Client: My target is a Rap1a/Tai family immunity protein from Alphaproteobacteria: MKKLALMLALAGGPAAAQMITANELYDICAQTTDVEVAECYAYATGAHEAFSDAGRLGGLDKYCPPREASNAEIPRLFGQYLRQNQNTADWGASTVIYLALLDAYPCQ

My starting design is a 64-residue minibinder: MSEEEKELLELMEKFLEKNDEFIQELRKVEKNGPDEETRKKLIKAFSEFLSAKSEFKKYVKSLD

Co-folded model of the target and the binder:
Amino acid sequence: MKKLALMLALAGGPAAAQMITANELYDICAQTTDVEVAECYAYATGAHEAFSDAGRLGGLDKYCPPREASNAEIPRLFGQYLRQNQNTADWGASTVIYLALLDAYPCQ
Amino acid sequence: MSEEEKELLELMEKFLEKNDEFIQELRKVEKNGPDEETRKKLIKAFSEFLSAKSEFKKYVKSLD
């Protein structure tokens, strides 16, 4: 509950109306241009880095990527999650990335 | 919530916010082309992103 409330706060934070939404990031990640591919990867990697460290230190529920997991998979996992959870389309993109990683990489 | 957990999450939020703002400014340059105003905003956003990332990472390391 506490960590769910934090995720909702991130989605509804002070900059929520100005933040990139999950649907907007999905559109960026769907492009094939080198620039948009790089923007998608950079956004997702930045979010993952923040959540991974906070999770490891107990500030959030953590996820557990397998040893062979690559950060290059994160955009695909994000897109898959959003397609299956379209009610999150207007949420902050970083929050939906977090939920996608929790879903894809459960800890034992 | 402990003070350590509060600080960790506040710095995490700032890092995430600045990551988002940097990508937004980069996309504005992409869409509108570079000019003096957009270049200044992009440089500022990148500088703030690096600062927020560094502050978060430094705090994380102090807790490791």

Where do they meet?

Consultant: The binder lays two helices across a mostly helical site. The target offers a nonpolar stretch, including Ile20, Tyr43, Ala50, Phe51 and Leu57, alongside the acidic Glu36, Glu39, Glu49 and Asp53. All structures and binding outcomes here are computed, not measured.

Client: Is Q24N in the binder something I'd regret ordering, binding-wise?

Consultant: Probably; predicted binding gets much worse than for the starting design. Like Gln24, the shorter Asn24 in the binder's first helix hydrogen-bonds to the backbone of target Gln18 and rests against target Ile20. Elsewhere, target Ala54 trades its contact with binder Met12 for one with binder Leu8. These small shifts don't explain the drop.

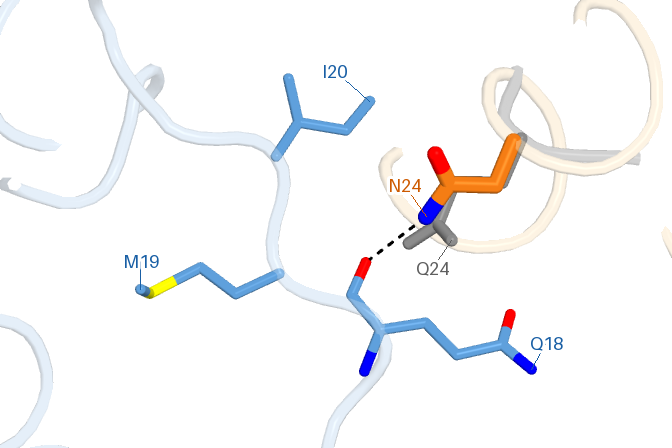
Q24N beside target Gln18, Met19 and Ile20, with the old side chain gray, the new one orange and target residues blue. Only one of the repeated predictions is pictured each time, with dashes for its possible hydrogen bonds; the text counts only contacts that most of the models share.

Client: Will the target be bound less tightly after M12I with K57T?

Consultant: Yes, far less tightly, by prediction. Binder Met12 normally nestles among target Ala50, Phe51, Ala54 and Leu60, while Lys57, on the binder's second helix, forms a salt bridge with target Asp53. The mutant can't be placed reliably. Branched isoleucine may fit poorly where flexible methionine sits, and threonine lacks the charge, so either could be responsible.

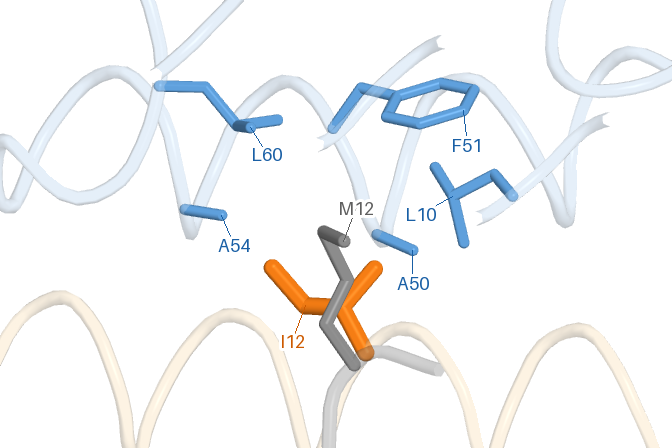
M12I laid onto the earlier design's pose, near target Ala50, Phe51, Ala54 and Leu60.

Client: Summarise the binding consequence of M12G alone.

Consultant: Greatly reduced predicted binding, with no dependable arrangement of the complex. This mutant isolates binder Met12. Glycine leaves no side chain to cover the target's nonpolar patch around Phe51, and it may also loosen the binder's first helix.

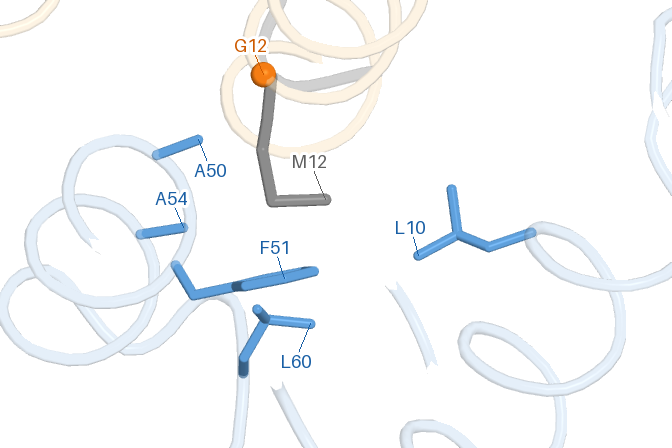
M12G overlaid on the earlier design's pose, with target Ala50, Phe51, Ala54 and Leu60.

Client: Would I regret ordering D20E with F56Q?

Consultant: Probably; modelled binding gets much worse. Binder Asp20 hydrogen-bonds to target Tyr43 and the backbone of target Ile20, and binder Phe56 lies against target Ala50 and Asp53. How the mutant docks is uncertain. Glutamate may be too long for those hydrogen bonds, while glutamine gives up a broad aromatic surface.

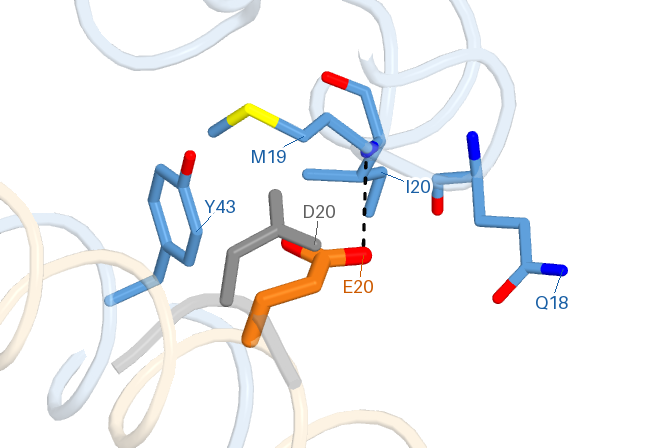
D20E with target Gln18, Met19, Ile20 and Tyr43.

Client: Will the target be held less tightly after L9I and F15N?

Consultant: Yes, much less tightly, the predictions say. In the binder's first helix, Leu9 rests on the target loop at Gly59 and Leu60, and Phe15 covers target Glu49 and Ala50. The mutant has no trustworthy placement. Replacing a large ring with a small polar amide looks the harsher change, but neither substitution is tested alone.

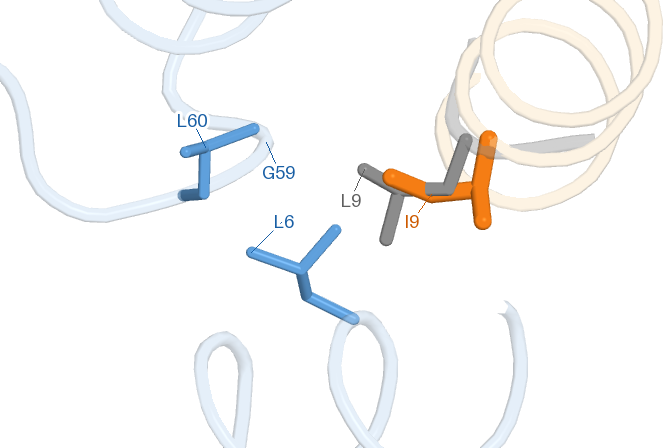
L9I near target Gly59 and Leu60.

Client: Summarise what I23L with E30R does to binding.

Consultant: Enhanced predicted binding. Both sit in the binder's first helix. Leu23 keeps isoleucine's contacts with target Ile20 and Tyr43 and also reaches target Ile28 and Glu39. Binder Glu30 touches target Val35 but sits near the like charges of target Glu36 and Glu39, whereas Arg30 forms salt bridges with both. Binder Asn19 also settles against target Tyr43. Turning repulsion into attraction plausibly helps, as may the fuller packing, but their shares can't be separated. This mutant replaces the starting design as the current lead.

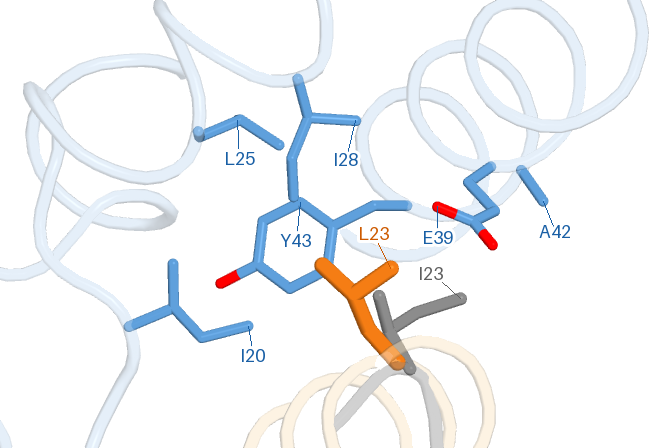
I23L among target Ile20, Ile28, Glu39 and Tyr43.

Client: On that lead, is M12F with L16S something I'd regret ordering?

Consultant: Probably; expected binding falls steeply. Binder Met12 and Leu16, a helical turn apart, share target Ala50 and Phe51, and Leu16 also meets target Ala47. The new contacts can't be read with confidence. A rigid ring may crowd this patch, while small, polar serine would leave part of it uncovered.

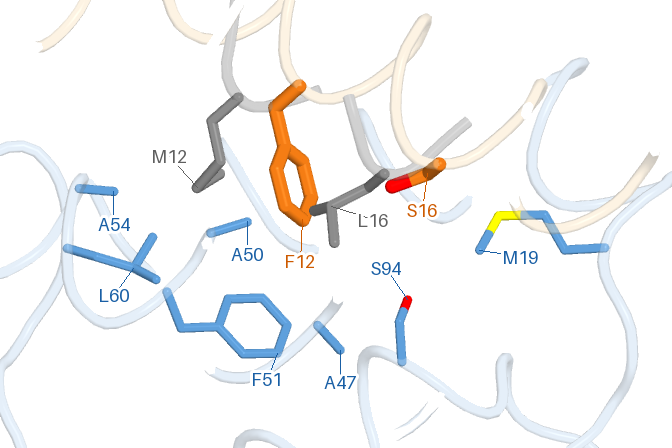
M12F and L16S facing target Ala47, Ala50, Phe51, Ala54 and Leu60.

Client: Will the target be bound less tightly after L8I with D20E?

Consultant: Yes, far less tightly in the model, which leaves the docking unresolved. In the lead, binder Leu8 leans on target Leu57, and binder Asp20 hydrogen-bonds to target Ile20 and Tyr43. D20E again accompanies a large loss, which suggests that aspartate's short reach matters, though its partner substitution could be responsible each time.

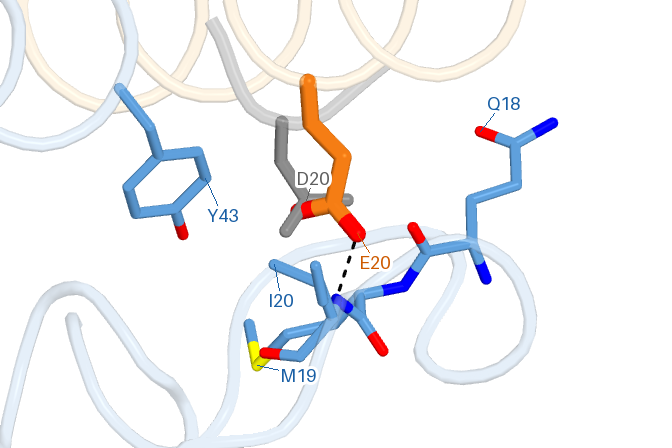
D20E next to target Gln18, Met19, Ile20 and Tyr43.

Client: What is the binding consequence of E5D with L63P?

Consultant: Sharply reduced computed binding. Binder Glu5 only grazes target Lys3, Gly58 and Gly59, whereas Leu63, at the end of the binder's second helix, sits against target Leu57. No reliable complex emerges for the mutant. Proline lacks the backbone hydrogen a helix uses and could disturb that end, although a contribution from Asp5 can't be excluded.

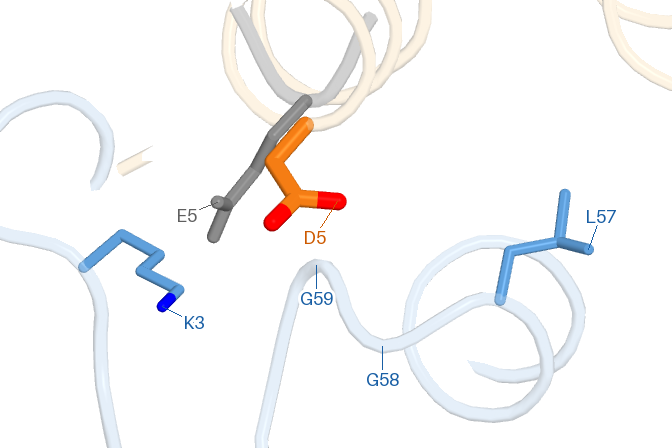
E5D superimposed on the earlier design's pose, near target Lys3, Gly58 and Gly59.

Client: Would I regret ordering M12F with K57E?

Consultant: Probably; predicted binding gets much worse, and the mutant's position is uncertain. Phenylalanine again replaces the binder methionine that fits between target Phe51, Ala54 and Leu60. Binder Glu57 would also put a negative charge by target Asp53, where lysine makes a salt bridge. Poor fit, repulsion or both could account for it.

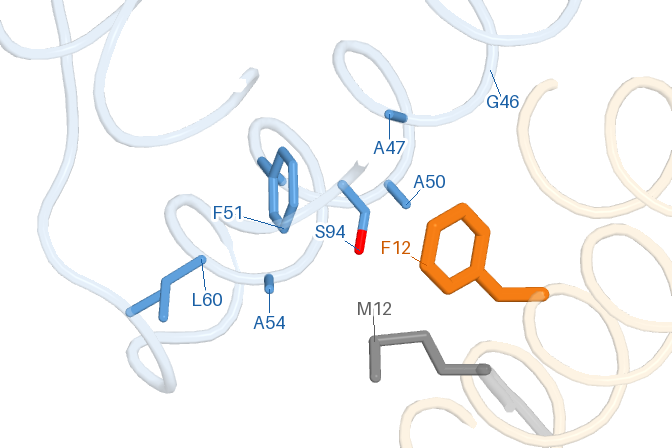
M12F with target Ala50, Phe51, Ala54 and Leu60.

Client: Will the target be bound less tightly if Q24N is made in the current lead?

Consultant: No, more tightly, by prediction. Binder Asn24 keeps glutamine's hydrogen bond to the backbone of target Gln18 and its contact with target Ile20. Binder Asn19 loses touch with target Gly46, and binder Asp20 with target Met19, so the contacts don't explain the gain. The same substitution is strongly disfavored in the starting design, so its effect appears to depend on the Leu23 and Arg30 background. Q24N joins the current lead.

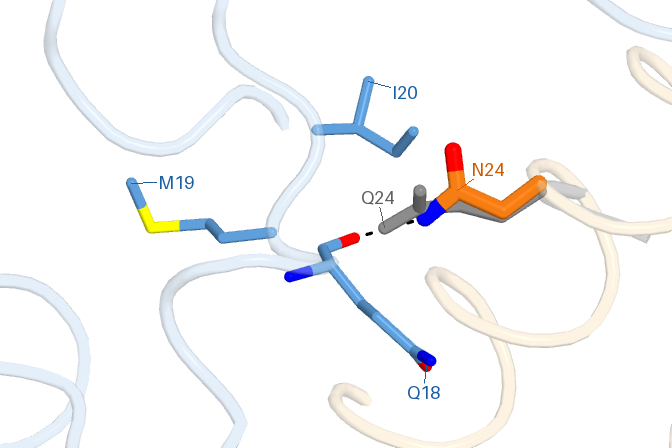
Q24N alongside target Gln18, Met19 and Ile20.

Client: Summarise the binding consequence of adding E5Q and L26Q.

Consultant: Enhanced modelled binding. Near the start of the binder's first helix, Glu5 merely brushes target Gly58, while Gln5 hydrogen-bonds to its backbone. Further along, Gln26 lies against target Glu39 just as Leu26 does. The added hydrogen bond may help, and a polar amide may suit that acidic neighbour better than leucine, but neither effect is isolated. Both substitutions are carried into the current lead.

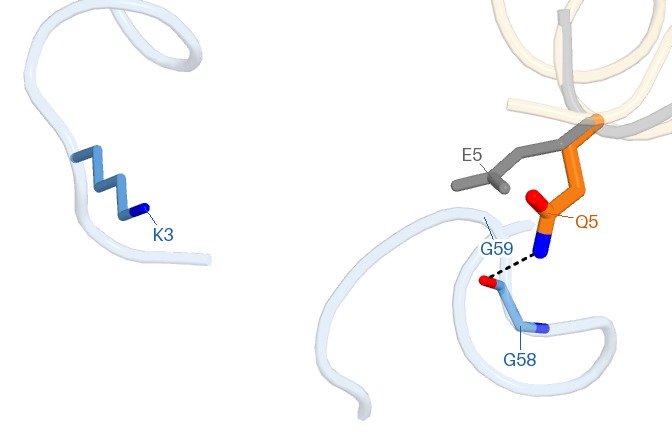
E5Q beside target Lys3, Gly58 and Gly59.

Client: Is L9M something I'd regret ordering?

Consultant: Not really; predicted binding is about the same. In the current lead, binder Leu9 touches target Gly59, and Met9 reaches target Leu60 as well. This spot seems to accept either nonpolar side chain, with no clear reward for the extra contact. The lead keeps Leu9.

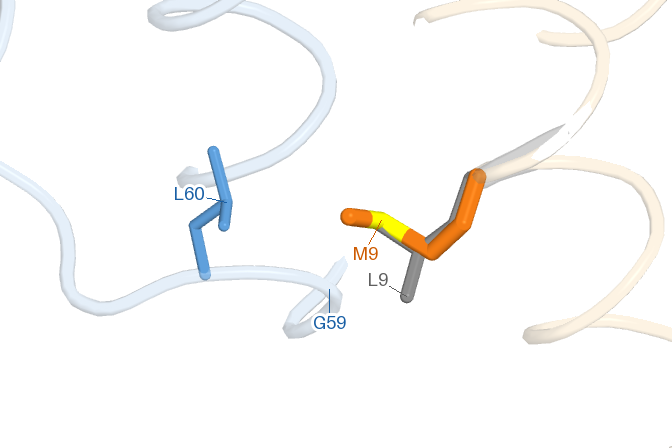
L9M against target Gly59 and Leu60.

Client: Will the target be held less tightly after L8I with N19R?

Consultant: Yes, it is expected to be held far less tightly. Binder Leu8 contacts target Leu57, while Asn19, midway along the binder's first helix, sits against target Tyr43 and hydrogen-bonds to its backbone. The mutant's contacts are too uncertain to describe. Arginine may be too long for such a close approach, but L8I also appears in an earlier weakened mutant and remains a suspect.

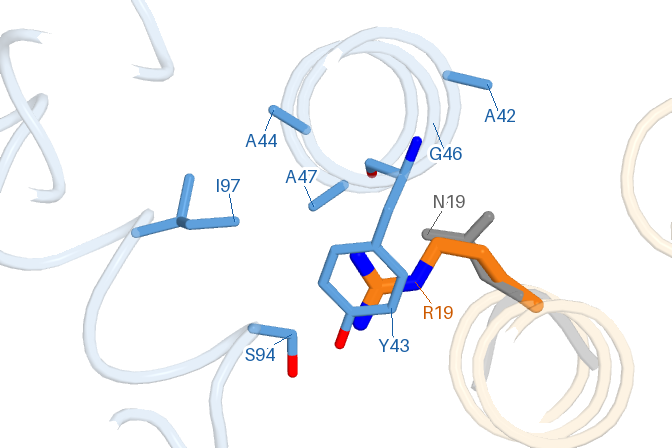
N19R laid onto the earlier design's pose, near target Ala42, Tyr43, Gly46 and Ala47.

Client: Sum up the effect of R30N with K53N on binding.

Consultant: Greatly reduced predicted binding. Binder Asn30 touches target Val35 but lacks arginine's salt bridges to target Glu36 and Glu39. On the binder's second helix, Lys53 pairs with target Glu49, whereas Asn53 finds no lasting partner. Binder Met12 also loses target Ala54, and binder Leu16 loses target Ala50. The result fits an acidic surface that favors positive partners, without showing which position matters more.

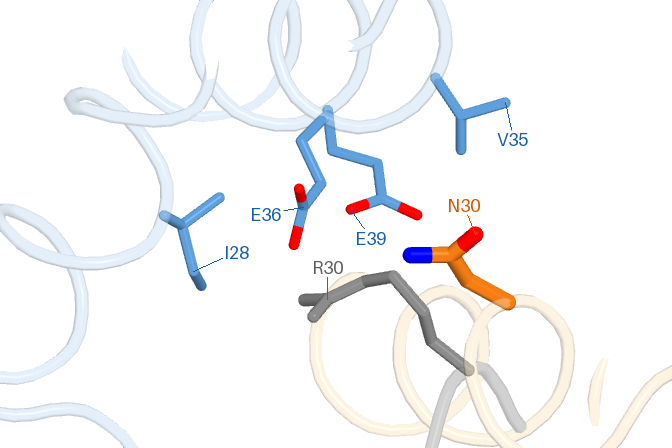
R30N with target Ile28, Val35, Glu36 and Glu39.

Client: Would I regret ordering L8F with N24S?

Consultant: Probably; computed binding gets much worse. Binder Phe8 keeps leucine's contact with target Leu57 and adds target Ala54, while binder Ser24 loses the hydrogen bond to target Gln18 and scarcely reaches target Ile20. At the target loop, binder Gln5 loses its hydrogen bond to Gly58, binder Leu9 its contact with Gly59, and binder Met12 its contact with Leu60. The bulky ring may push its neighbours off that loop, though serine could contribute to the drop.

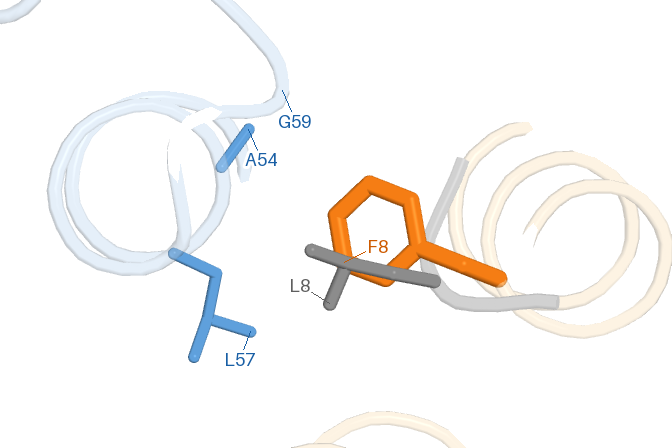
L8F near target Ala54, Leu57 and Gly59.

Client: Will the target be bound less tightly after E7K with N24A?

Consultant: No, about equally tightly, by prediction. Binder position 7 makes no consistent target contact as either glutamate or lysine. Binder Ala24 gives up asparagine's hydrogen bond and only skims target Gln18 and Ile20, while binder Arg27 gains packing against target Glu24. That hydrogen bond therefore seems dispensable here, unless the other changes compensate. The current lead stays as it is.

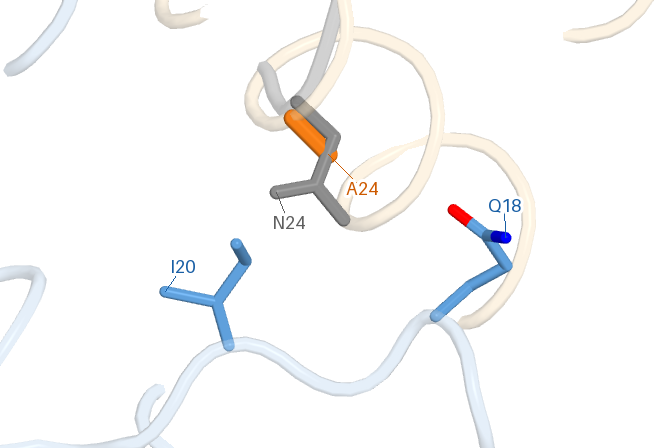
N24A beside target Gln18 and Ile20.

Client: Which design comes out best overall?

Consultant: The one carrying E5Q, I23L, Q24N, L26Q and E30R. It is predicted to bind far better than the starting design, and its interface is modelled with confidence. Its sequence is: MSEEQKELLELMEKFLEKNDEFLNEQRKVRKNGPDEETRKKLIKAFSEFLSAKSEFKKYVKSLD

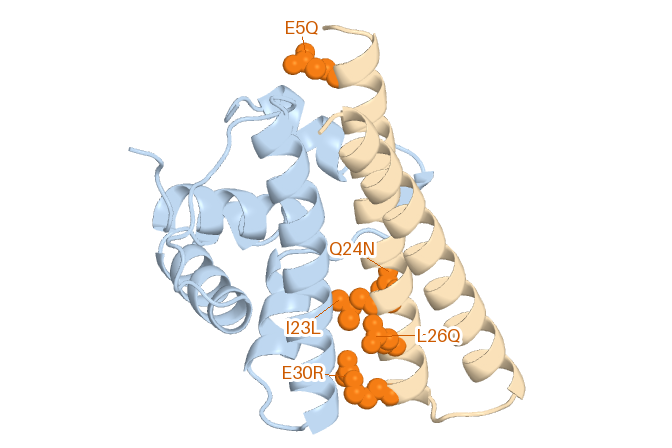
The whole final complex, with the target pale blue, the binder pale orange and the side chains that differ from the start as orange spheres.

Client: So what does this target want from a binder?

Consultant: The predictions favor a closely fitted nonpolar centre. Binder Met12, Phe15, Leu16 and Phe56 cover the target around Ala50 and Phe51, while binder Leu8, Val60 and Leu63 surround target Leu57. Flexible Met12 has the most direct support, since removing its side chain alone is very costly. Further along, the favored designs keep short polar side chains at binder Asn19 and Asp20, which hydrogen-bond to the target backbone, with Leu23 packed beside them.

They also favor positive charges facing the target's acids: binder Arg30 with Glu36 and Glu39, binder Arg27 with Glu24, binder Lys53 with Glu49, and binder Lys57 with Asp53. Glutamines at binder positions 5 and 26 are favored as a pair. Binder positions 7 and 9 allow some variation, and the choice at 24 depends on the rest of the design.

The predictions argue against shrinking or bulking up the nonpolar centre, lengthening binder residues 19 and 20, removing or reversing those positive charges, and putting proline in a helix. Most of these warnings come from paired substitutions, so they apply more firmly to the combinations than to any single change.